# Fitting an antibody to a helical face of a plasmid stabilization protein

A surface that mixes charged and oily side chains poses an awkward problem: a binder must cover the hydrophobic groups without stranding the charges away from water. The site here, a largely helical face of a plasmid stabilization system protein from Alphaproteobacteria, was such a surface.

Target sequence: MRRAKVVYRPEALGDLRQIYLDIADMSKSNVTANRFVKRIMARCRKIGDAPNGGRPRDDLSPGLRIVPFEHSAVIAYHVTEAVEIVNIFYGGRNYEALFRVGDDQ

Starting antibody Fv: VH: QVQLVQSGAEVKKPGASVKVSCKASGYTFTSYQINWMRQAPGQGLEWMGWILPKTGGTKYADKFQGRVTFTLDTSISTAYMELSRLRSDDTAVYYCARLYDGGLDTESYWGQGTLVTVSS VL: DVVMTQSPLSLPVTLGQPASISCRSSQSIDDEDDPNFLHWYLQKPGQSPQLLIYKISNRASGVPDRFSGSGSGTDFTLKISRVEAEDVGVYYCMQESLLNFTFGQGTKLEIK

Predicted structure:
């Protein structure tokens, strides 16, 4: 199995840190938060096994792909020389608005 | 160019609080976290925690939990660190920094440091 | 909690000679599961620290090729092939996890 290298943009690292803080606060457990974030990162690594497997979203941003995670998060990434994790959206918010330039949606 | 500029030196008495500012320029402030470090005279660097300007989320090092508070004013791209119940061993140079975070930008950007002197 | 231990803490070196600084972590540094990286910083006299080496062995922008980093697991090394006067300062290894950043104690490099 050929595995592409997976890297994180600074925004994605910040998203992971904020997800950790949110889960730790909601669950009152750093262990629970750590396990959840580790599962997200494991899912990110598995994108490297099949980089083109995520759903294309060129309508939002050229070259963007997404994969869902456990009904609670969406991993947004690009494929270049590596799988580049752009953002991790948690909590079911309308992440699509972040990619629409000039729209008030 | 990326720049972090800190407020000037301060002299405090034990038991007081100090608030150090860190104004960022030359980049999108909300895209990168701000770390705070300190360095006591003749001692090594010590990480105090970080703040996420996008959300205001904070993580404090265990040693400082309960005494330090990080805040923001995103309208002026400025981060603040407040340390309360000061002791003489809090005398140090305090730094804010945008550290290397695993991305393609292979530089770190540090403020010039703020000397806080706590005289007993 | 990760503990980073540097050796030596004081390193007098003859100009033009090699130098080697060791950094040991209390836990293995393994980037397969989460962000878990080893970096080196240099603080020259009177200056703020600057990134020297990132992710064990990669030189930061503008860092001369006489600086190299290596290591794996818990043991890491910074080498200077030929010490120059401008290399004087305190060298720190630093472990970055997702949540925490931990500096070593520092190694003060001086010219004898």
């Amino acid at each position: 199995m050929r595995r592409a290298k997976v890297v994180y943009r600074p925004e994605a690292l910040g998203d992971l840190r904020q997800i950790y803080l949110d889960i730790a606060d909601m669950s009152k457990s750093n262990v629970t938060a750590n396990r959840f974030v580790k599962r997200i990162m494991a899912r990110c690594r598995k994108i490297g096994d099949a980089p083109n497997g995520g759903r294309p979203r060129d309508d939002l941003s050229p070259g963007l792909r997404i994969v869902p995670f456990e009904h609670s998060a969406v991993i947004a990434y690009h494929v270049t020389e590596a799988v580049e994790i752009v953002n991790i959206f948690y909590g079911g918010r309308n992440y699509e608005a972040l990619f629409r330039v000039g729209d008030d949606q | 160019q990326v720049q972090l500029v800190q407020s000037g030196a301060e002299v405090k008495k034990p038991g007081a609080s100090v608030k150090v500012s860190c104004k960022a320029s030359g980049y999108t402030f909300t895209s990168y976290q701000i770390n705070w470090m300190r360095q006591a005279p003749g001692q090594g660097l010590e990480w105090m925690g970080w703040i996420l300007p996008k959300t205001g989320g904070t993580k404090y090092a265990d040693k400082f939990q309960g005494r330090v508070t990080f805040t923001l004013d995103t309208s002026i791209s400025t981060a603040y660190m407040e340390l309360s119940r000061l002791r003489s061993d809090d005398t140090a140079v305090y730094y804010c920094a945008r550290l290397y975070d695993g991305g393609l930008d292979t530089e770190s950007y540090w403020g010039q440091g703020t000397l806080v002197t706590v005289s007993s | 909690d990760v503990v980073m231990t540097q050796s030596p803490l004081s390193l007098p070196v003859t100009l033009g000679q090699p130098a080697s600084i060791s950094c040991r972590s209390s836990q293995s540094i393994d980037d397969e599961d989460d962000p878990n990286f080893l970096h080196w910083y240099l603080q020259k006299p009177g200056q703020s620290p600057q990134l020297l080496i990132y992710k064990i062995s990669n030189r930061a922008s503008g860092v001369p090729d006489r600086f190299s980093g290596s290591g794996s697991g818990t043991d890491f090394t910074l080498k200077i092939s030929r010490v120059e006067a401008e290399d004087v300062g305190v060298y720190y290894c630093m472990q970055e996890s997702l949540l925490n950043f931990t500096f070593g104690q520092g190694t003060k490099l001086e010219i004898k």

All structures and binding outcomes here were computed, and none was checked by experiment. Residues are numbered sequentially along each chain, not by an antibody scheme. Antibody residues are labelled heavy or light, and the rest belong to the target.

In the starting model, the target's Arg17 was surrounded by heavy Gln33, heavy Trp50, heavy Leu52, light Glu96 and light Leu98. The light chain's first binding loop, CDR-L1, reached across to Met41 and Arg45. Each mutant was built from and compared with the best design so far, called the baseline.

## 1. Heavy Gln33 to Asp

The takeaway for heavy Gln33 to Asp was that predicted binding held steady. This CDR-H1 glutamine had lain against Arg17 and hydrogen-bonded to it, whereas aspartate formed a salt bridge. Light Leu98 also reached Val37, but light Glu96 lost its own bridge to Arg17. One charge pair may simply have replaced another, and the baseline stayed.

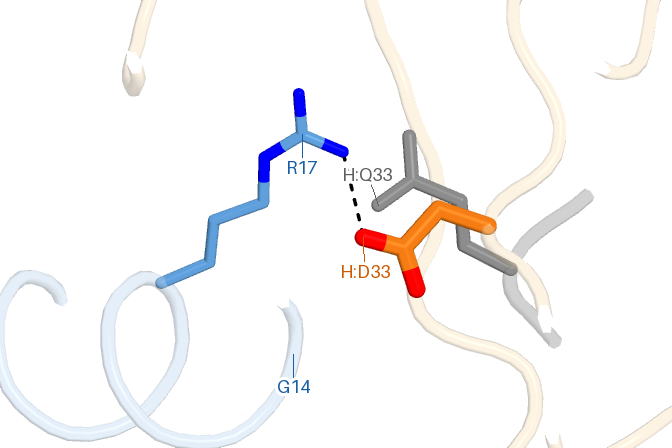
Heavy Gln33 to Asp beside Gly14 and Arg17, with the old side chain gray, the new one orange and target residues blue. Dashes in these pictures mark polar contacts in a single prediction; the discussion ignores those that don't recur across predictions.

## 2. Heavy Gly57 to Asn

For heavy Gly57 to Asn, the computed binding call was much weaker than the baseline. This CDR-H2 glycine had only grazed Gln18 and Leu21, yet the mutant could not be placed reliably on the target. The loop may need glycine's backbone freedom or lack room for a side chain.

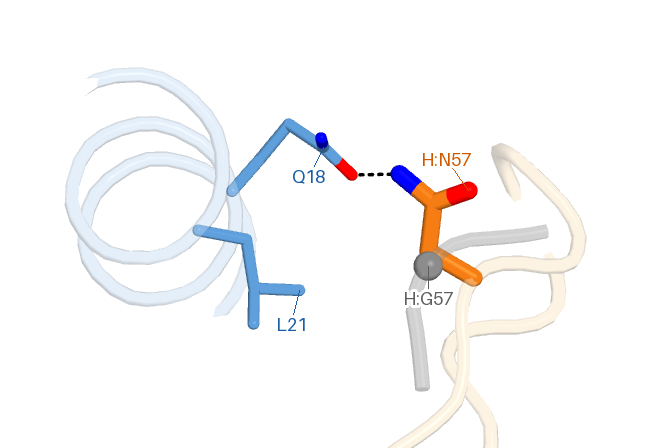
Heavy Gly57 to Asn near target Gln18 and Leu21.

## 3. Heavy Leu52 to Lys, heavy Asp101 to Phe, light Leu99 to Phe

The predicted effect of these substitutions was strongly negative. Heavy Leu52 had rested on Arg17 and Gln18, heavy Asp101 on Pro10, and light Leu99 on Tyr20. No dependable complex emerged afterward. A lysine beside Arg17 could be repelled, though the two new rings could also have been responsible.

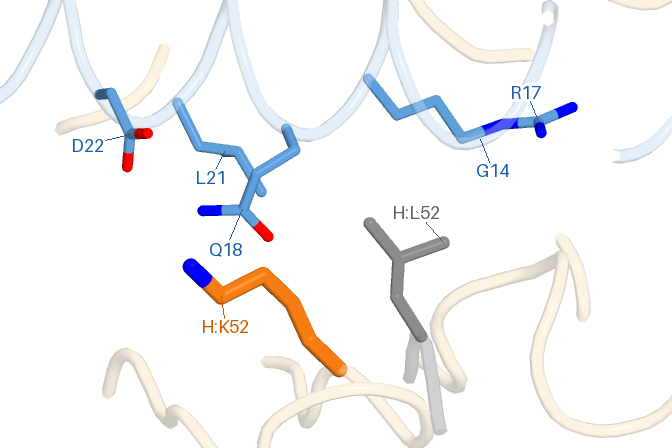
Heavy Leu52 to Lys near target Arg17, Gln18 and Leu21.

## 4. Heavy Leu52 to Asp

Heavy Leu52 to Asp drew a computed call of far worse. Changing this CDR-H2 residue alone left the binding arrangement uncertain. An acid near Arg17 looks attractive, but arginine and glutamine both have hydrocarbon stems, and leucine's nonpolar contact with Arg17 and Gln18 was probably worth more than an added charge.

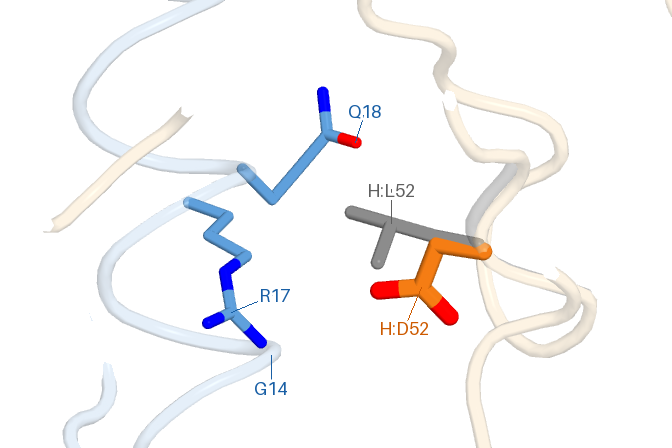
Heavy Leu52 to Asp, laid onto the earlier design's pose, with target Gly14, Arg17 and Gln18.

## 5. Heavy Leu52 to Lys, heavy Asp101 to Tyr, light Phe101 to Trp

This mutant's modelled affinity was far below the baseline's. It replaced the leucine against Arg17 and Gln18, the aspartate against Pro10, and a CDR-L3 phenylalanine that just brushed Arg17. With no trustworthy structure, the cause stayed open, although a charge at heavy position 52 was again a suspect.

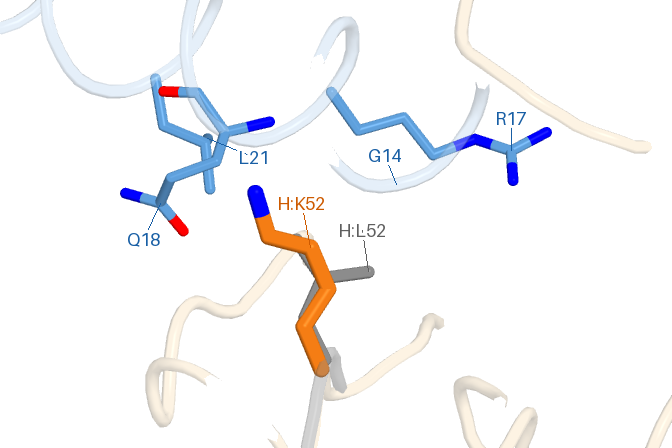
Heavy Leu52 to Lys, laid onto the earlier design's pose, with target Arg17, Gln18 and Leu21.

## 6. Heavy Tyr32 to Phe

With heavy Tyr32 to Phe, predicted binding held level. The CDR-H1 tyrosine had leaned on Pro10, while phenylalanine, lacking the hydroxyl, kept no consistent target contact. That contact apparently contributed little, and the tyrosine stayed.

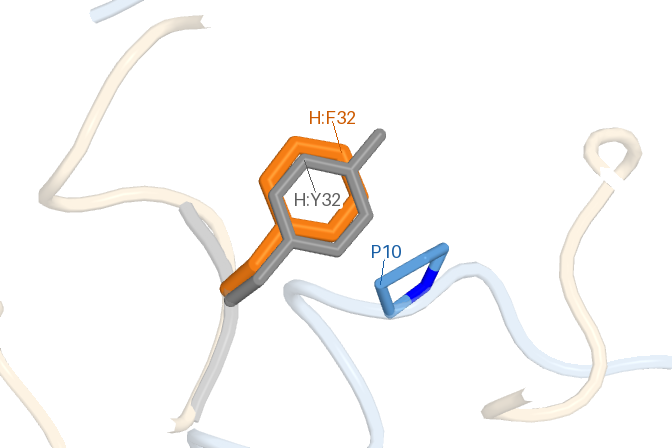
Heavy Tyr32 to Phe beside target Pro10.

## 7. Heavy Leu52 to Asp, light Glu32 to Asp, light Leu99 to Pro

Binding for this combination was predicted to be greatly weakened, and no reliable complex was found. Light Glu32 had hydrogen-bonded to Arg45 through its backbone, and light Leu99 had touched Tyr20. Proline may have distorted CDR-L3, but heavy Leu52 to Asp had already caused a large loss by itself.

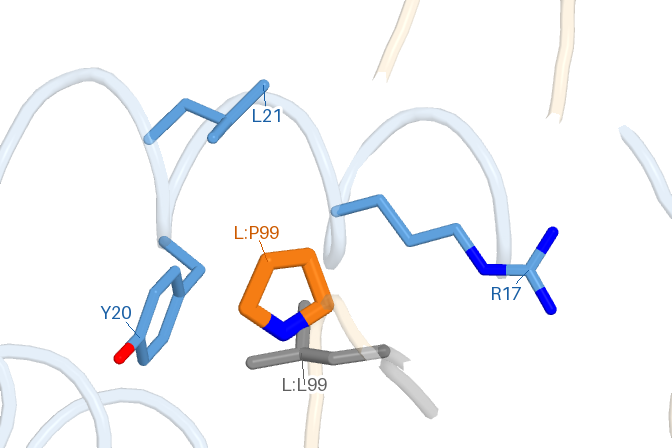
Light Leu99 to Pro near target Arg17, Tyr20 and Leu21.

## 8. Heavy Tyr32 to Thr, heavy Leu52 to Tyr, light Asp33 to Ser

The computed effect of these substitutions was negative. Heavy Tyr52 gave up leucine's contacts with Arg17 and Gln18, instead lying over Gly14 and hydrogen-bonding to Asp15 and the Glu11 backbone. Heavy Thr32 scarcely reached Pro10, and light Ser33 lost the salt bridge and backbone hydrogen bond to Arg45.

Elsewhere, heavy Ser31 gained a backbone hydrogen bond with Glu11, light Leu98 traded Leu16 for Tyr20, and heavy Lys54 came close to the like-charged Arg93. The new hydrogen bonds apparently did not repay the losses.

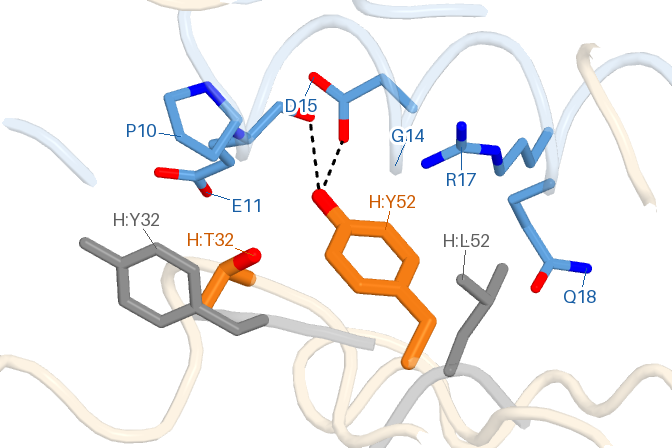
Heavy Leu52 to Tyr and heavy Tyr32 to Thr with target Pro10, Glu11, Gly14, Asp15, Arg17 and Gln18.

## 9. Heavy Asp101 to Glu

For heavy Asp101 to Glu, the predicted call was better. The CDR-H3 aspartate had sat against Pro10. Glutamate, longer by one methylene, lay against Leu13 and formed a salt bridge with Arg17. Light Leu98 also picked up Met41.

As in the first mutant, light Glu96 lost its bridge to Arg17. This exchange may have paid off because the longer side chain offered better geometry along with hydrophobic contact. The mutant became the baseline.

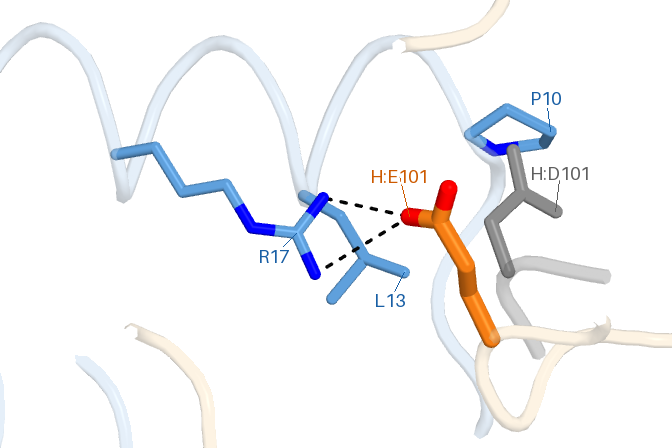
Heavy Asp101 to Glu with target Pro10, Leu13 and Arg17.

## 10. Heavy Ser31 to Val, heavy Leu52 to Tyr, light Asp33 to Ser

This mutant's expected affinity was lower than the new baseline's. Heavy Ser31 had hydrogen-bonded to Glu11, whereas valine, which has no hydroxyl, settled on Pro10. Heavy Tyr52 again shifted from Arg17 and Gln18 to Gly14, and light Ser33 kept little of aspartate's contact with Arg45, although light Asp34 gained Met41. The two substitutions shared with mutant 8 were plausible culprits, but neither was tested alone.

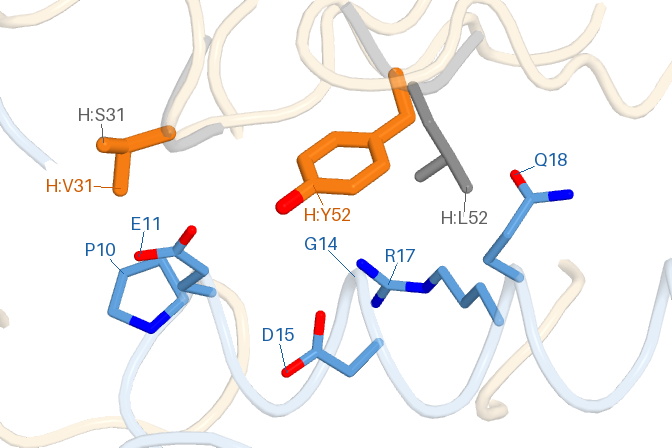
Heavy Leu52 to Tyr and heavy Ser31 to Val with target Pro10, Glu11, Gly14, Arg17 and Gln18.

## 11. Heavy Tyr32 to Ala, heavy Glu101 to Asp, light Leu98 to Ala

The takeaway here was that predicted binding deteriorated sharply. Heavy Ala32 let go of Pro10, and heavy Asp101 kept Leu13 but lost the Arg17 bridge. Light Leu98 had nestled against Leu16, Arg17 and Met41, with a backbone hydrogen bond to Arg17, while alanine touched the target's Asn34 instead.

Light Glu96 regained its Arg17 bridge, light Leu99 met Arg17, and heavy Lys59 met Tyr20, suggesting a shifted interface. Losing the well-surrounded leucine probably hurt, but its share could not be separated.

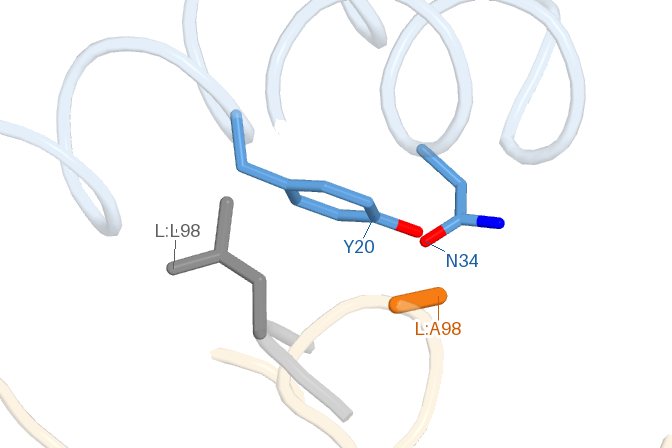
Light Leu98 to Ala, with the old binder laid onto the new pose, near target Tyr20 and Asn34.

## 12. Light Glu32 to Arg

For light Glu32 to Arg, the computed binding call was unchanged. In this baseline the glutamate only skimmed Arg45, and arginine made a backbone hydrogen bond to it. Such a bond needs no particular side chain, which may explain why charge reversal was tolerated. The substitution was not kept.

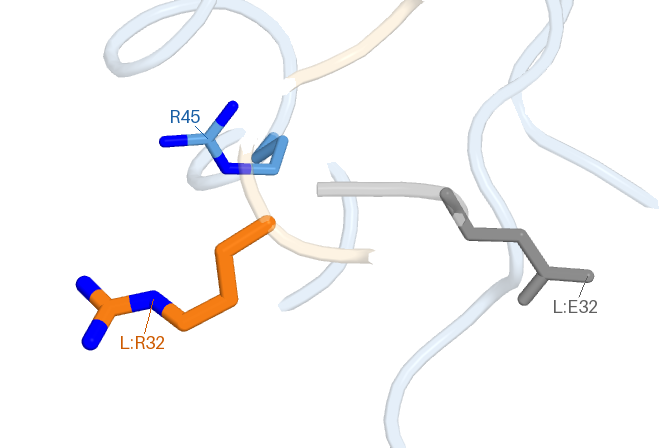
Light Glu32 to Arg, with the old binder laid onto the new pose, beside target Arg45.

## 13. Heavy Gln33 to Ser

The predicted effect of heavy Gln33 to Ser was neutral. Serine preserved the hydrogen bond to Arg17 without glutamine's broader contact. Together with the earlier aspartate, this suggested that various polar partners for Arg17 would serve here. Glutamine remained.

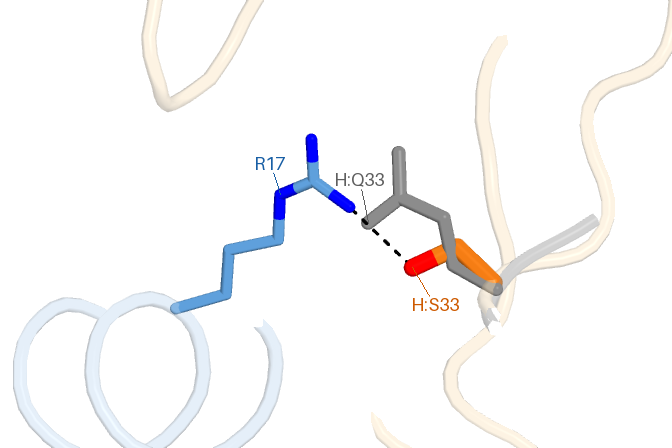
Heavy Gln33 to Ser beside target Arg17.

## 14. Heavy Gly57 to Met

Heavy Gly57 to Met was predicted to bind far worse. No credible complex formed, a result that glycine's faint contacts with Gln18 and Leu21 did not explain. Polar and nonpolar replacements had now fared alike, pointing toward crowding or loop shape.

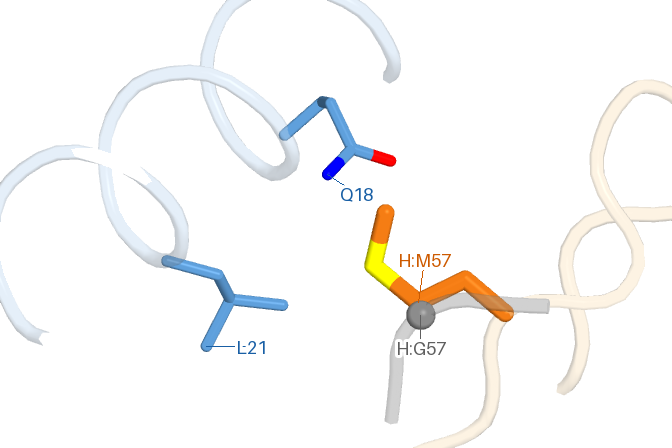
Heavy Gly57 to Met near target Gln18 and Leu21.

## 15. Heavy Thr58 to Ala, light Pro35 to Leu, light Leu99 to Met

This mutant's modelled affinity was higher than the baseline's. Light Leu35 kept proline's contact with Met41 and added Tyr8. Light Met99 spread across Arg17, Tyr20 and Leu21, where leucine had met only Tyr20. Heavy position 58 stayed at the fringe of Leu21.

Salt bridges also formed from light Asp33 to Arg45 and light Asp34 to Lys38, while light Leu98 released Met41. Fuller hydrophobic coverage and a resettled CDR-L1 could explain the gain, though no substitution was isolated. All three entered the baseline.

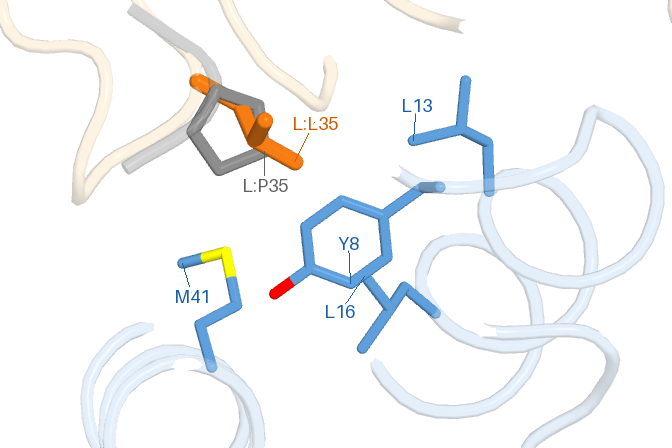
Light Pro35 to Leu with target Tyr8, Leu13, Leu16 and Met41.

## 16. Light Asp34 to Tyr

With light Asp34 to Tyr, predicted binding held steady. The aspartate's contact and salt bridge with Lys38 gave way to a tyrosine lying against Arg45. Aromatic rings often pair well with arginine, so this may have been an even trade. Aspartate stayed.

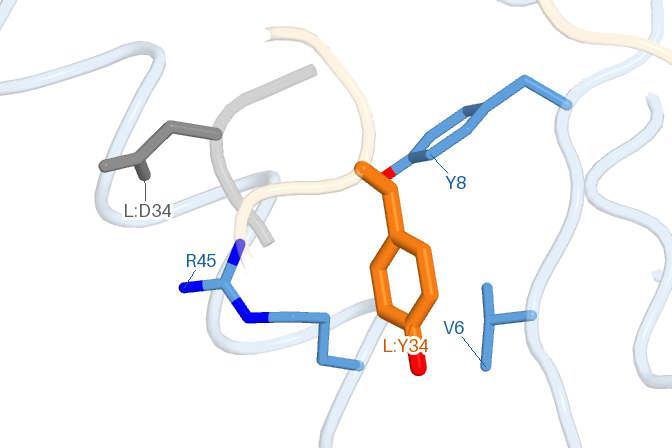
Light Asp34 to Tyr, with the old binder laid onto the new pose, near target Val6, Tyr8 and Arg45.

## 17. Heavy Gly103 to Leu

Heavy Gly103 to Leu left computed binding about unchanged. This CDR-H3 glycine had hardly met Tyr8, whereas leucine reached Val7, Arg9 and Pro10. Neighboring heavy Leu104 lost Val7, however, perhaps cancelling the benefit. The baseline kept its glycine.

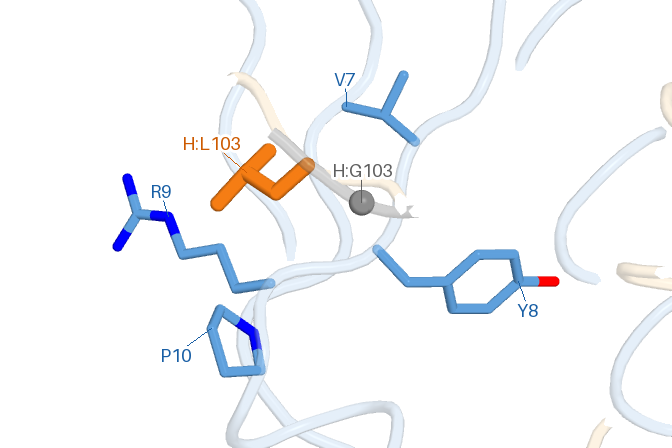
Heavy Gly103 to Leu with target Val7, Tyr8, Arg9 and Pro10.

## 18. Light Asp33 to Trp

The expected effect of light Asp33 to Trp on binding was neutral. Tryptophan stayed against Arg45 but gave up aspartate's salt bridge and backbone hydrogen bond. Its broad ring may have compensated in a way that the small serine of earlier mutants could not. It was not carried forward.

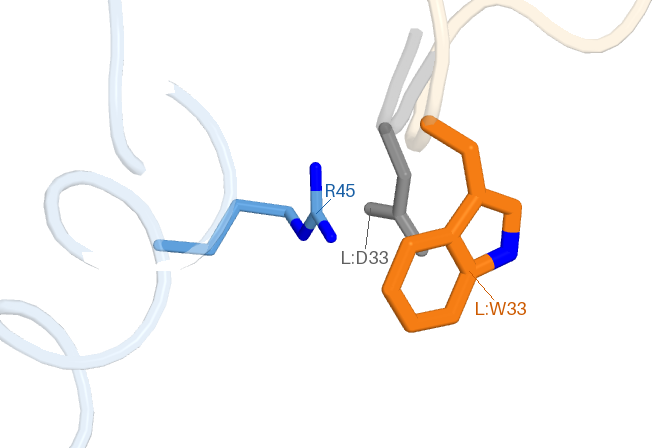
Light Asp33 to Trp beside target Arg45.

## The resulting design

The best design was mutant 15, carrying heavy Thr58 to Ala, heavy Asp101 to Glu, light Pro35 to Leu and light Leu99 to Met. It was predicted to bind far better than the starting antibody, and its interface was modelled with confidence.

Final sequence: VH: QVQLVQSGAEVKKPGASVKVSCKASGYTFTSYQINWMRQAPGQGLEWMGWILPKTGGAKYADKFQGRVTFTLDTSISTAYMELSRLRSDDTAVYYCARLYEGGLDTESYWGQGTLVTVSS VL: DVVMTQSPLSLPVTLGQPASISCRSSQSIDDEDDLNFLHWYLQKPGQSPQLLIYKISNRASGVPDRFSGSGSGTDFTLKISRVEAEDVGVYYCMQESLMNFTFGQGTKLEIK

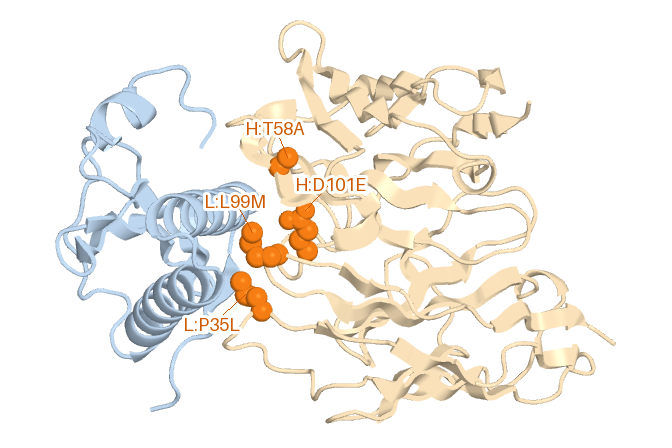
The final complex, with the target pale blue, the antibody pale orange and side chains that differ from the start as orange spheres.

## What this target wants from a binder

The predictions favored surrounding Arg17 with both polar and nonpolar partners. Glutamate at heavy 101 supplied an acid long enough to reach it, and heavy 33 accepted glutamine, serine or aspartate. Heavy Trp50, heavy Leu52 and light Leu98 provided the hydrophobic walls.

They also favored covering the neighboring oily surface, with leucine at light 35 against Tyr8 and Met41 and methionine at light 99 across Tyr20 and Leu21, although these were tested only as part of a group. Near Lys38 and Arg45, light 33 and light 34 each accepted an acid or an aromatic ring, and light 32 tolerated either charge.

The predictions argued against replacing heavy Gly57 or putting a charge at heavy 52, most clearly aspartate. On the weaker evidence of combined substitutions, they also disfavored tyrosine at heavy 52, serine at light 33 and trimming light Leu98 to alanine.